# A nanobody on the helical face of a clostridial XRE-family regulator

The surface covered by this nanobody is mostly helical, a patch of hydrophobic side chains bordered by charged and polar ones. It belongs to a Clostridium transcriptional regulator with an XRE-family helix-turn-helix domain, and the sequence shown may be only one domain of that protein.

Target: MSKLRQLRNHQGKTRKFVAKGLGVTPDHLSNIERGSTPLNLIQIKKLAQIYNVSFSEMAEIALITFERRELDD

Starting nanobody: QVQLVESGGGLVQAGGSLKVSCAASGRSVSDLSMAWFRQAPGKEREFVSGINIAGITKYADSVKGRFTISRDNTKNTVSLQMDSLKPEDTAVYYCAANLRNLLSLSFSILFDYWGQGTQVTVSS

Modelled complex:
Amino acid sequence: MSKLRQLRNHQGKTRKFVAKGLGVTPDHLSNIERGSTPLNLIQIKKLAQIYNVSFSEMAEIALITFERRELDD
Amino acid sequence: QVQLVESGGGLVQAGGSLKVSCAASGRSVSDLSMAWFRQAPGKEREFVSGINIAGITKYADSVKGRFTISRDNTKNTVSLQMDSLKPEDTAVYYCAANLRNLLSLSFSILFDYWGQGTQVTVSS
């Protein structure tokens, strides 16, 4: 499970809820969480607000998720 | 591939000192970002201190000036010297590590490897 998905599950939030807050479809969020699609800076800022973490914490999780996207395959 | 074993926990009187150590195997501590977290009964796990690969150290506000993290490449350990101990410091202390040079040392979800914990008890 990617670090992004671990964070969402840890906070008990659904894909629908987070995707709505981010302005994307739930399927697009799934691609982001797998690391198939990188987050941009605005999306990192929005996710940091949704998850109540700092921008730097969110950015580091996002980077690790993208860099490790095929480790689970 | 990284195993972490904490040691050095015990019972100490308030105002006293204690050193806990985390021995790593499978990788050199110079190639790990490492941190100490602690958890008291009925409380959430909280960050105590960390040191990344680059040698940058971080401390929780509640322990600054009392606790010192250090890395010993010869013994392959990371240690936490705890001075001026208070009953509030009573907890299980966990060592954690990641193979990446972490910037966000206090964010526990970033750590892939965890030790079993060592109990520190500070009596009043």

Residues are numbered sequentially along each chain, without an antibody numbering scheme. All structures and binding outcomes here are computed; none is a laboratory measurement.

On the target, Leu7, Val53, Ile61 and Ile64 supply the hydrophobic surface. Glu57, Glu60 and Glu67 are acidic, Lys3 and Arg68 are basic, and Gln6 and His10 add polar groups. The starting binder meets this face with its third hypervariable loop, CDR3. Each step mutates the incumbent, the best design so far, and is judged against it. Mutated positions lie in CDR3 unless stated otherwise.

## Step 1: S104F and I109V

Should S104F and I109V be adopted, the target is predicted to be held more weakly. The binder's Ser104 packs against the target's Glu57 and hydrogen-bonds to Glu60 through both backbone and side chain. Phenylalanine is bulky and has no hydroxyl, a plausible liability here, although Ile109 is shortened at the same time. The variant has no reliably modelled complex, so its contacts are unknown.

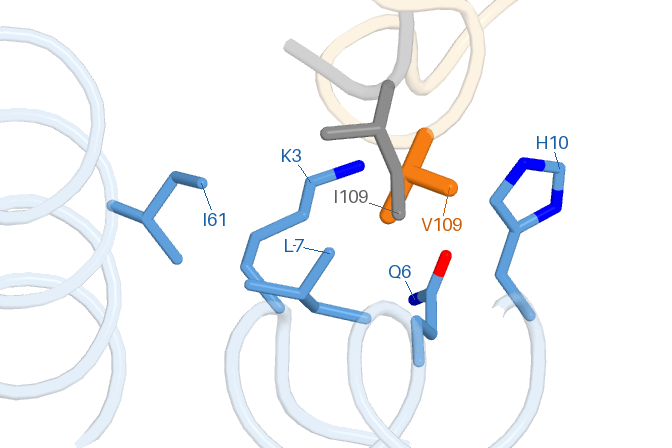
I109V beside the target's Lys3, Gln6, Leu7, His10 and Ile61, with the old side chain gray, the new one orange and target residues blue. Each close-up shows one of several predicted models, with close polar atoms joined by dashes; the discussion ignores those that don't recur across predictions.

## Step 2: S104R and D112E

S104R with D112E produces looser predicted binding than the incumbent, again without a dependable pose. Arginine might seem suited to the target's glutamates, but it is far longer than the serine it replaces. The binder's Asp112 forms salt bridges with the target's Lys3 and Arg68, and glutamate moves that charge outward. Either change could spoil a close fit.

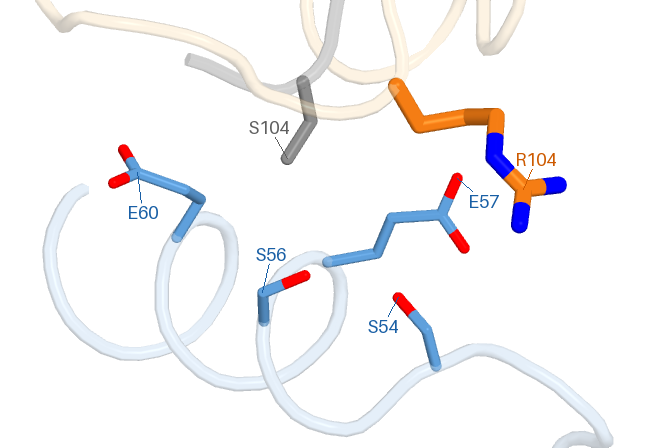
S104R near the target's Ser54, Ser56, Glu57 and Glu60.

## Step 3: L99R and I109V

Introduced together, L99R and I109V are a predicted improvement, and the variant becomes the incumbent. Neither leucine nor arginine at 99 touches the target steadily. Val109 keeps the backbone hydrogen bond to the target's Lys3 and the packing on Gln6 and Ile61, but loses Leu7. These contacts do not explain the gain, and neither mutation can claim it alone. The result does point to S104F as the likelier culprit in step 1.

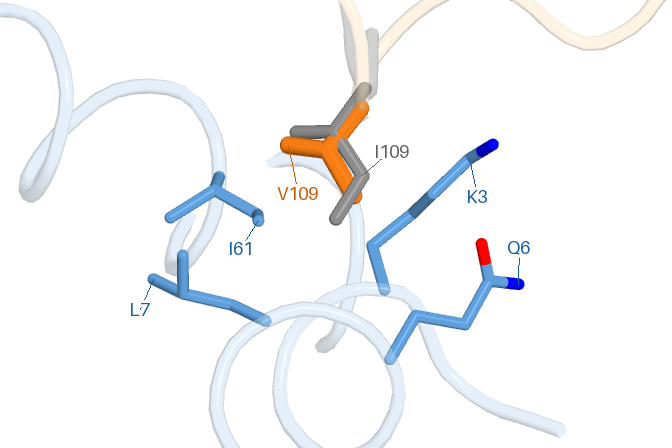
I109V with the target's Lys3, Gln6, Leu7 and Ile61.

## Step 4: L102K and F107V

Predicted affinity for the L102K/F107V variant drops sharply, and its placement is uncertain. In the incumbent, Phe107 lies against the target's Leu7, Val53, Glu57 and Ile61, while Leu102 only grazes Glu60 and Ile64. Valine may be too short to fill the site, or lysine may be unwelcome at its partly hydrophobic edge.

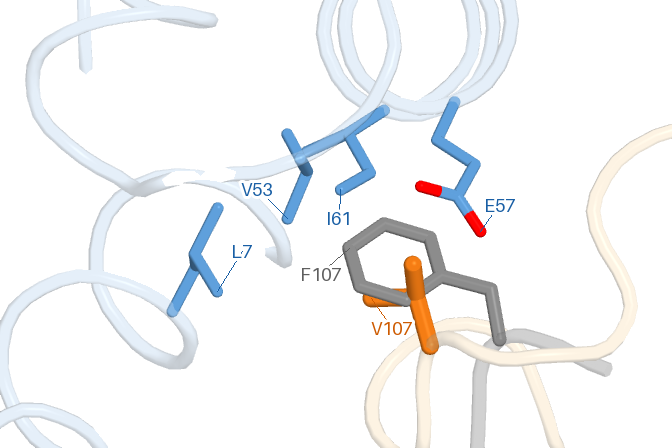
F107V among the target's Leu7, Val53, Glu57 and Ile61.

## Step 5: V109P and L110I

The computed outcome of V109P and L110I is no real change in binding, so the incumbent stays. Pro109 retains the backbone bond to the target's Lys3 and trades Gln6 and Ile61 for Leu7. Ile110 adds Ile64 to leucine's contacts with Glu60 and Ile61. Elsewhere, the binder's Phe107 loses Leu7 and Asp112 loses Arg68. Gains and losses appear to balance.

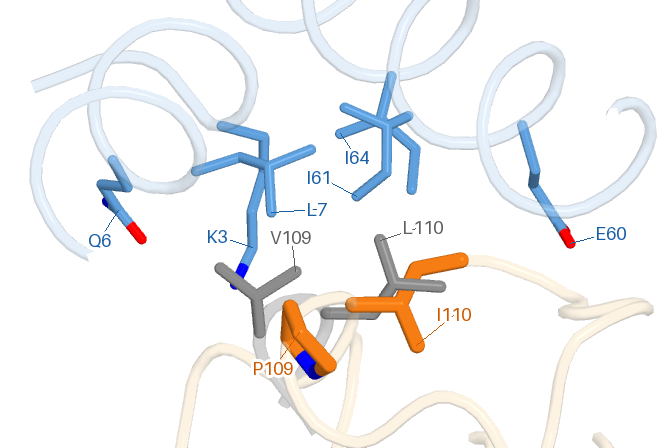
V109P and L110I with the target's Lys3, Gln6, Leu7, Glu60, Ile61 and Ile64.

## Step 6: R100I

In mutant R100I, predicted binding is diminished, and no trustworthy pose emerges. The binder's Arg100 packs on the target's Ile64 and forms a salt bridge with Glu67, though it also sits near the like charge of Arg68. Isoleucine removes both attraction and repulsion. This single mutation suggests that arginine's reach and salt bridge are worth more than the repulsion costs.

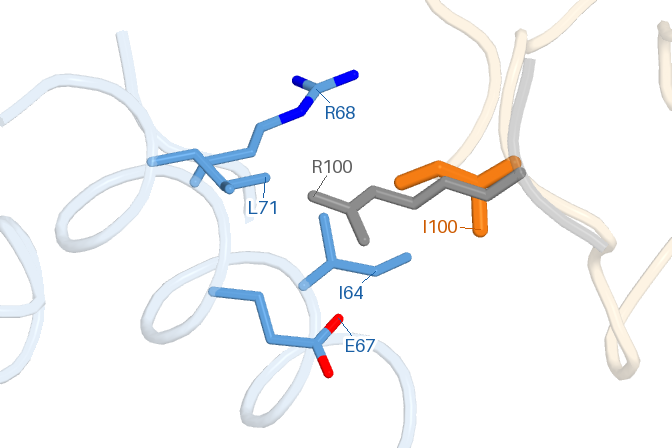
R100I near the target's Ile64, Glu67, Arg68 and Leu71.

## Step 7: L102S and L103A

Should L102S and L103A be adopted, the target is expected to be held much more weakly. The binder's Leu103 packs on the target's Glu60 and bonds to it through the backbone, while Leu102 makes only glancing contact. Shrinking both strips away hydrophobic bulk that may also support the loop's shape, but the complex is too uncertain to confirm this.

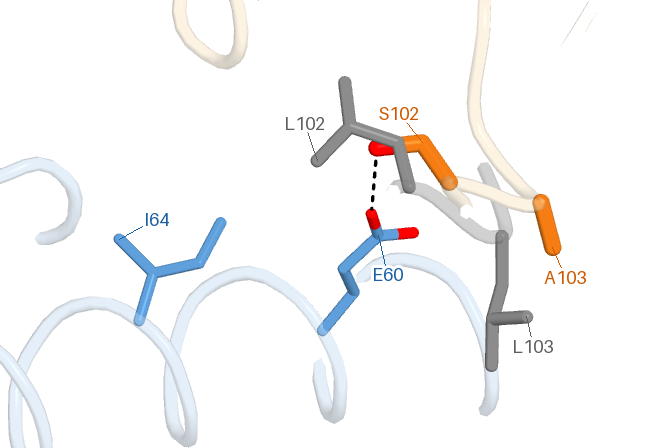
L102S and L103A beside the target's Glu60 and Ile64.

## Step 8: F107I

F107I, compared with the incumbent, produces tighter predicted binding and is carried forward. Ile107 keeps the target's Glu57 and Ile61 but gives up Leu7 and Val53. Its neighbours adjust: the binder's Val109 gains Leu7 and His10, and Leu110 exchanges Glu60 for Lys3. Removing the ring seems to let the loop settle against the target's first helix. Isoleucine also reaches one carbon further than the valine of step 4, which may matter.

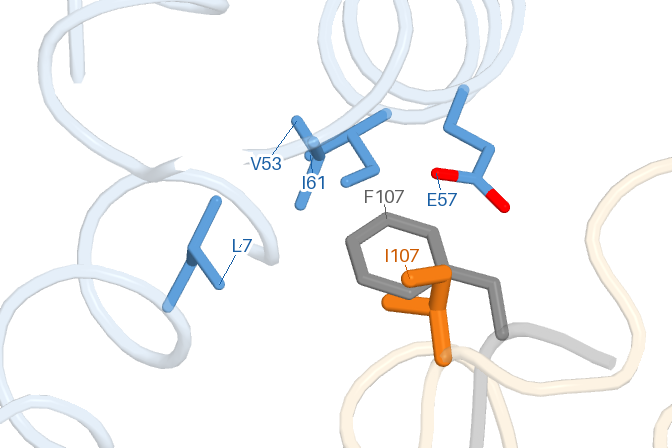
F107I with the target's Leu7, Val53, Glu57 and Ile61.

## Step 9: K58R and V109L

Introduced into this binder, K58R and V109L are a large predicted setback. Position 58, in CDR2, has no steady contact with either side chain. Leu109 keeps the bond to the target's Lys3 and the packing on Leu7, but loses Gln6 and His10. The binder's Ser104 also slips off Glu57, and Leu110 off Lys3. The longer leucine may unseat the loop, though K58R cannot be excluded.

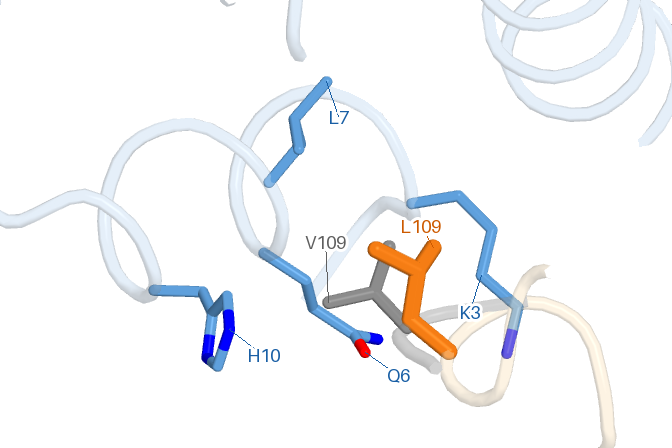
V109L with the target's Lys3, Gln6, Leu7 and His10.

## Step 10: I107W and V109H

Predicted affinity for the I107W/V109H variant falls steeply, with no well-defined complex. Both mutations put rings where compact aliphatic side chains rest, Ile107 on the target's Glu57 and Ile61, and Val109 on Gln6, Leu7 and His10. Crowding is a reasonable inference, and histidine also brings polarity close to Leu7.

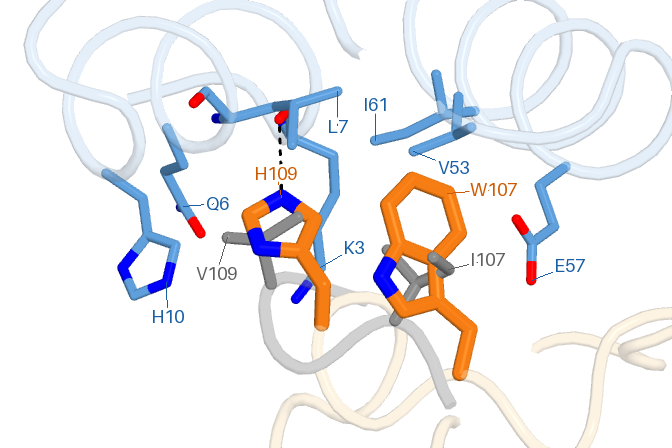
I107W and V109H among the target's Lys3, Gln6, Leu7, His10, Val53, Glu57 and Ile61.

## Step 11: R100Y and S108E

The outcome of R100Y and S108E is a predicted loss of binding. Tyr100 packs on the target's Arg68 but forfeits the Ile64 contact and the Glu67 salt bridge. Glu108, like serine before it, hardly reaches His10. Together with step 6, this points to the missing arginine as the probable cause.

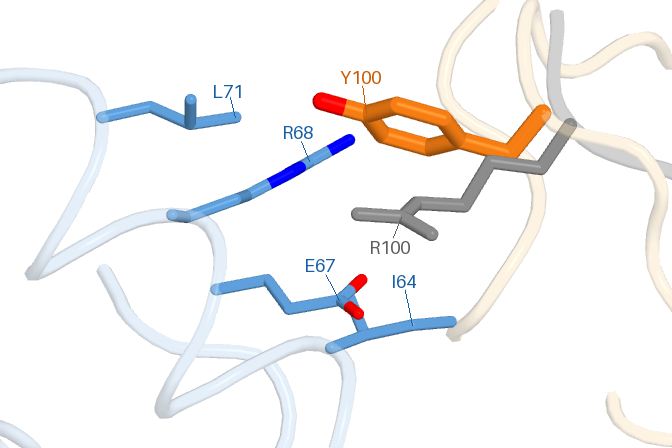
R100Y near the target's Ile64, Glu67, Arg68 and Leu71.

## Step 12: S104Q and V109I

In mutant S104Q/V109I, computed binding is greatly diminished and the pose is unresolved. Glutamine can form hydrogen bonds, but its polar group lies further out than the serine hydroxyl that meets the target's Glu60. Isoleucine at 109 sat well enough in the starting design, which casts suspicion on Gln104, although the surrounding loop has since changed.

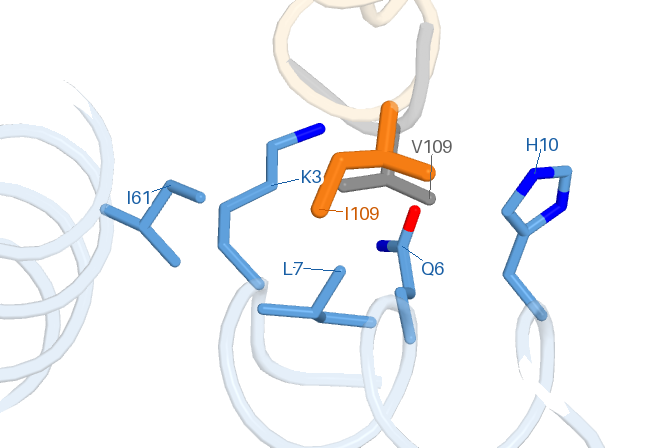
V109I with the target's Lys3, Gln6, Leu7, His10 and Ile61.

## Step 13: L103F and S108I

Should L103F and S108I be adopted, the target is predicted to be held much more tightly, and this variant becomes the incumbent. Ile108 packs on the target's His10, which serine only brushed; a branched hydrocarbon can cover an imidazole ring well. Phe103 keeps the backbone bond to Glu60 but loses leucine's packing there. The His10 contact is the visible gain, yet the two mutations are not tested separately.

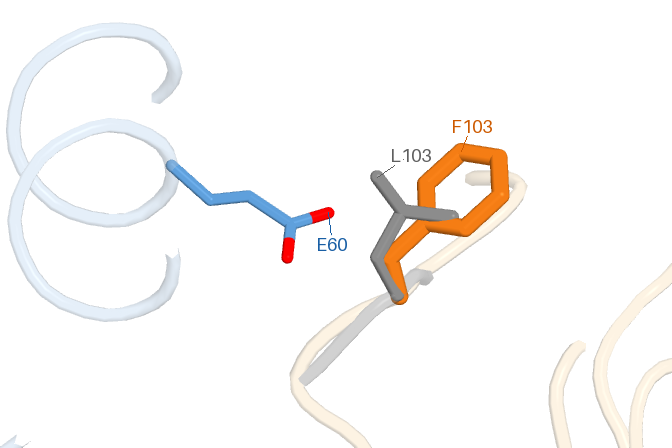
L103F beside the target's Glu60.

## Step 14: I53R

I53R produces predicted binding equivalent to that of the incumbent and is not retained. This CDR2 position of the binder makes no lasting contact as either isoleucine or arginine, which probably explains why so large a chemical change has so little effect.

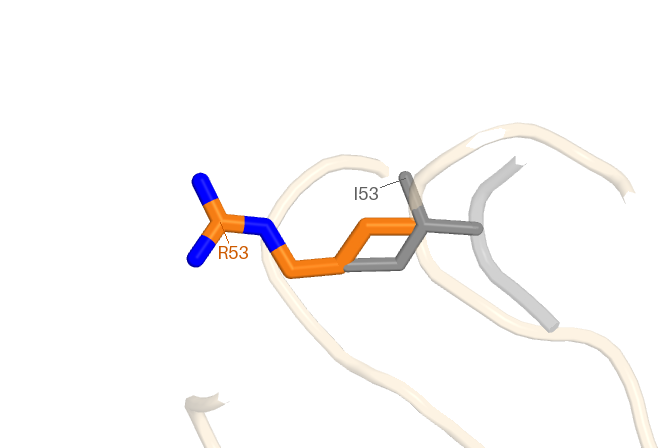
I53R, with no target residue close enough to be drawn.

## Step 15: N98S

Introduced into this binder, N98S is predicted to be neutral, and the incumbent stands. Neither side chain engages the target steadily. The binder's Asp112 loses its salt bridge to the target's Arg68, as it did in the equally neutral step 5, suggesting that this particular bridge contributes little.

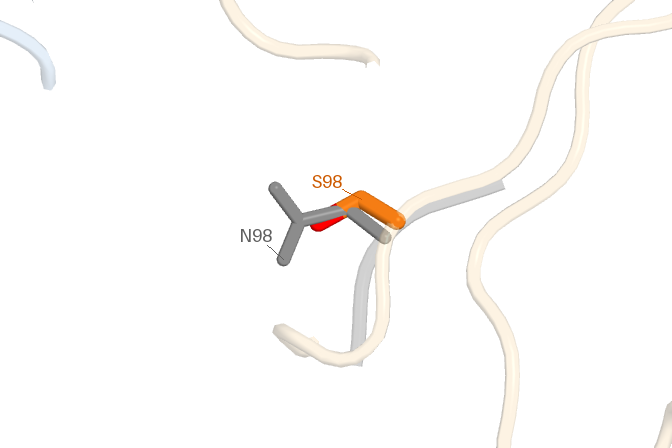
N98S, with no target residue near enough to appear.

## Step 16: S106N and I107Y

Predicted affinity for the S106N/I107Y variant goes down markedly, and no convincing complex forms in the model. The binder's Ser106 lies just within reach of the target's Glu57. Tyrosine returns a ring to 107, with an added hydroxyl, near the hydrophobic Ile61. The result fits the earlier preference for isoleucine over phenylalanine, though Asn106 may share the blame.

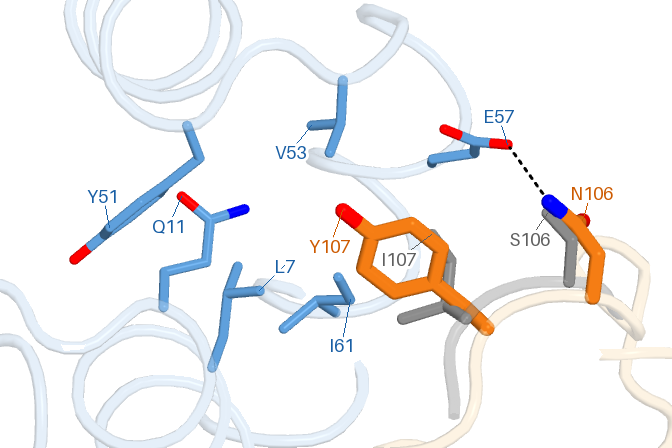
S106N and I107Y with the target's Leu7, Gln11, Tyr51, Val53, Glu57 and Ile61.

## Step 17: S104D and L110Q

The outcome of S104D and L110Q is a large predicted loss, with no secure pose. Aspartate would put a negative charge between the target's Glu57 and Glu60. Glutamine would put an amide where the binder's Leu110 packs on Lys3 and Ile61. Both look chemically unfavorable, and their effects cannot be separated.

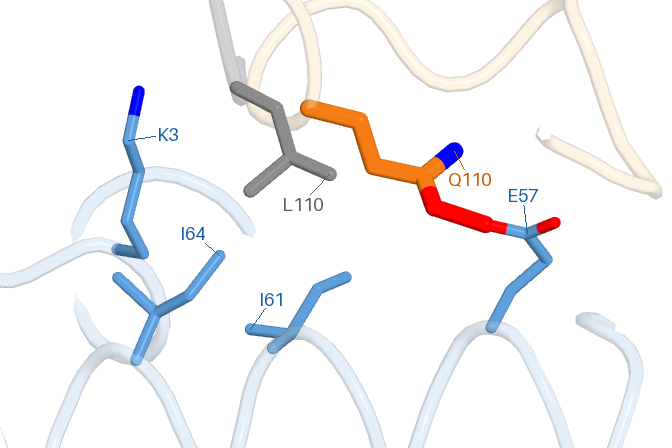
L110Q near the target's Lys3, Glu57, Ile61 and Ile64.

## Step 18: L102W and F103R

In mutant L102W/F103R, predicted binding is strongly diminished. Trp102 packs on the target's Glu60 and Ile64 more fully than leucine did, and Arg103 keeps the backbone bond to Glu60 without gaining a salt bridge. The binder's Leu110 loses Lys3. These modest shifts do not account for so large a fall.

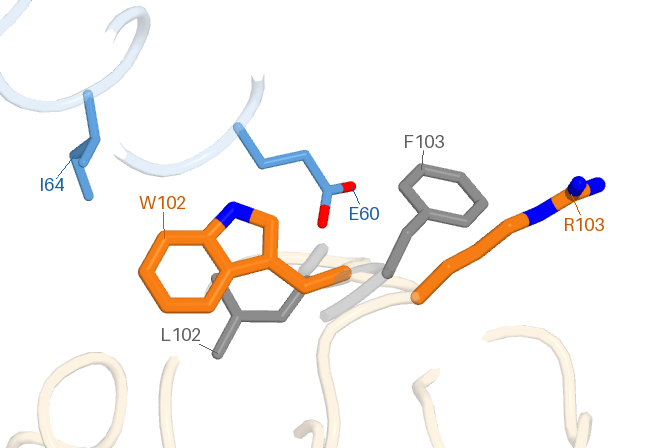
L102W and F103R beside the target's Glu60 and Ile64.

## The resulting design

The best design is that of step 13, carrying L99R, L103F, F107I, S108I and I109V. It is predicted to bind far better than the starting nanobody, and its interface is modelled with confidence. CDR3 supplies nearly all of it, joined in this model by a salt bridge from Lys58 in CDR2 to the target's Glu57.

Final nanobody: QVQLVESGGGLVQAGGSLKVSCAASGRSVSDLSMAWFRQAPGKEREFVSGINIAGITKYADSVKGRFTISRDNTKNTVSLQMDSLKPEDTAVYYCAANRRNLFSLSIIVLFDYWGQGTQVTVSS

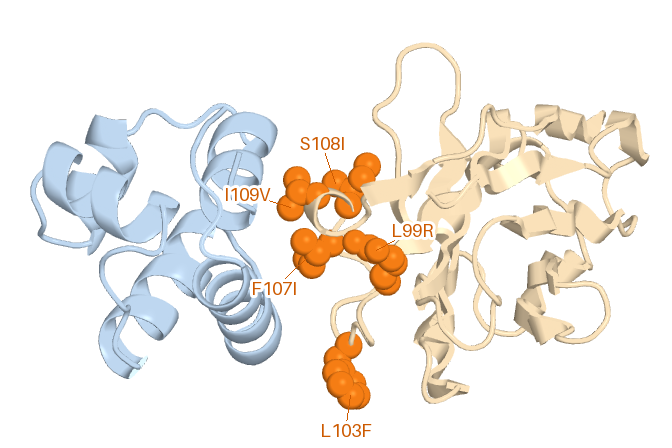
The whole final complex, with the target pale blue, the binder pale orange and the side chains that differ from the start as orange spheres.

## What this target wants

The predictions favor a run of aliphatic side chains at binder positions 107 to 110. Ile107 covers the target's Glu57 and Ile61, Ile108 covers His10, Val109 fits against Gln6, Leu7 and His10, and Leu110 lies on Lys3 and Ile61. Around them, the models favor Ser104 bonded to Glu60, Arg100 paired with Glu67, and Asp112 paired with Lys3. Backbone hydrogen bonds from 103 to Glu60 and from 109 to Lys3 persist through several side-chain changes. The best design has leucine at 102 and phenylalanine at 103, while 53 and 98 tolerate the substitutions tried.

The predictions disfavor losing Arg100, enlarging or charging Ser104, and putting aromatic rings at 107. They also argue against leucine or histidine at 109, a polar residue at 110, and small or charged residues at 102 and 103. Only the comparisons of Arg100 and Phe107 with isoleucine isolate these preferences; the rest are inferred from paired mutations.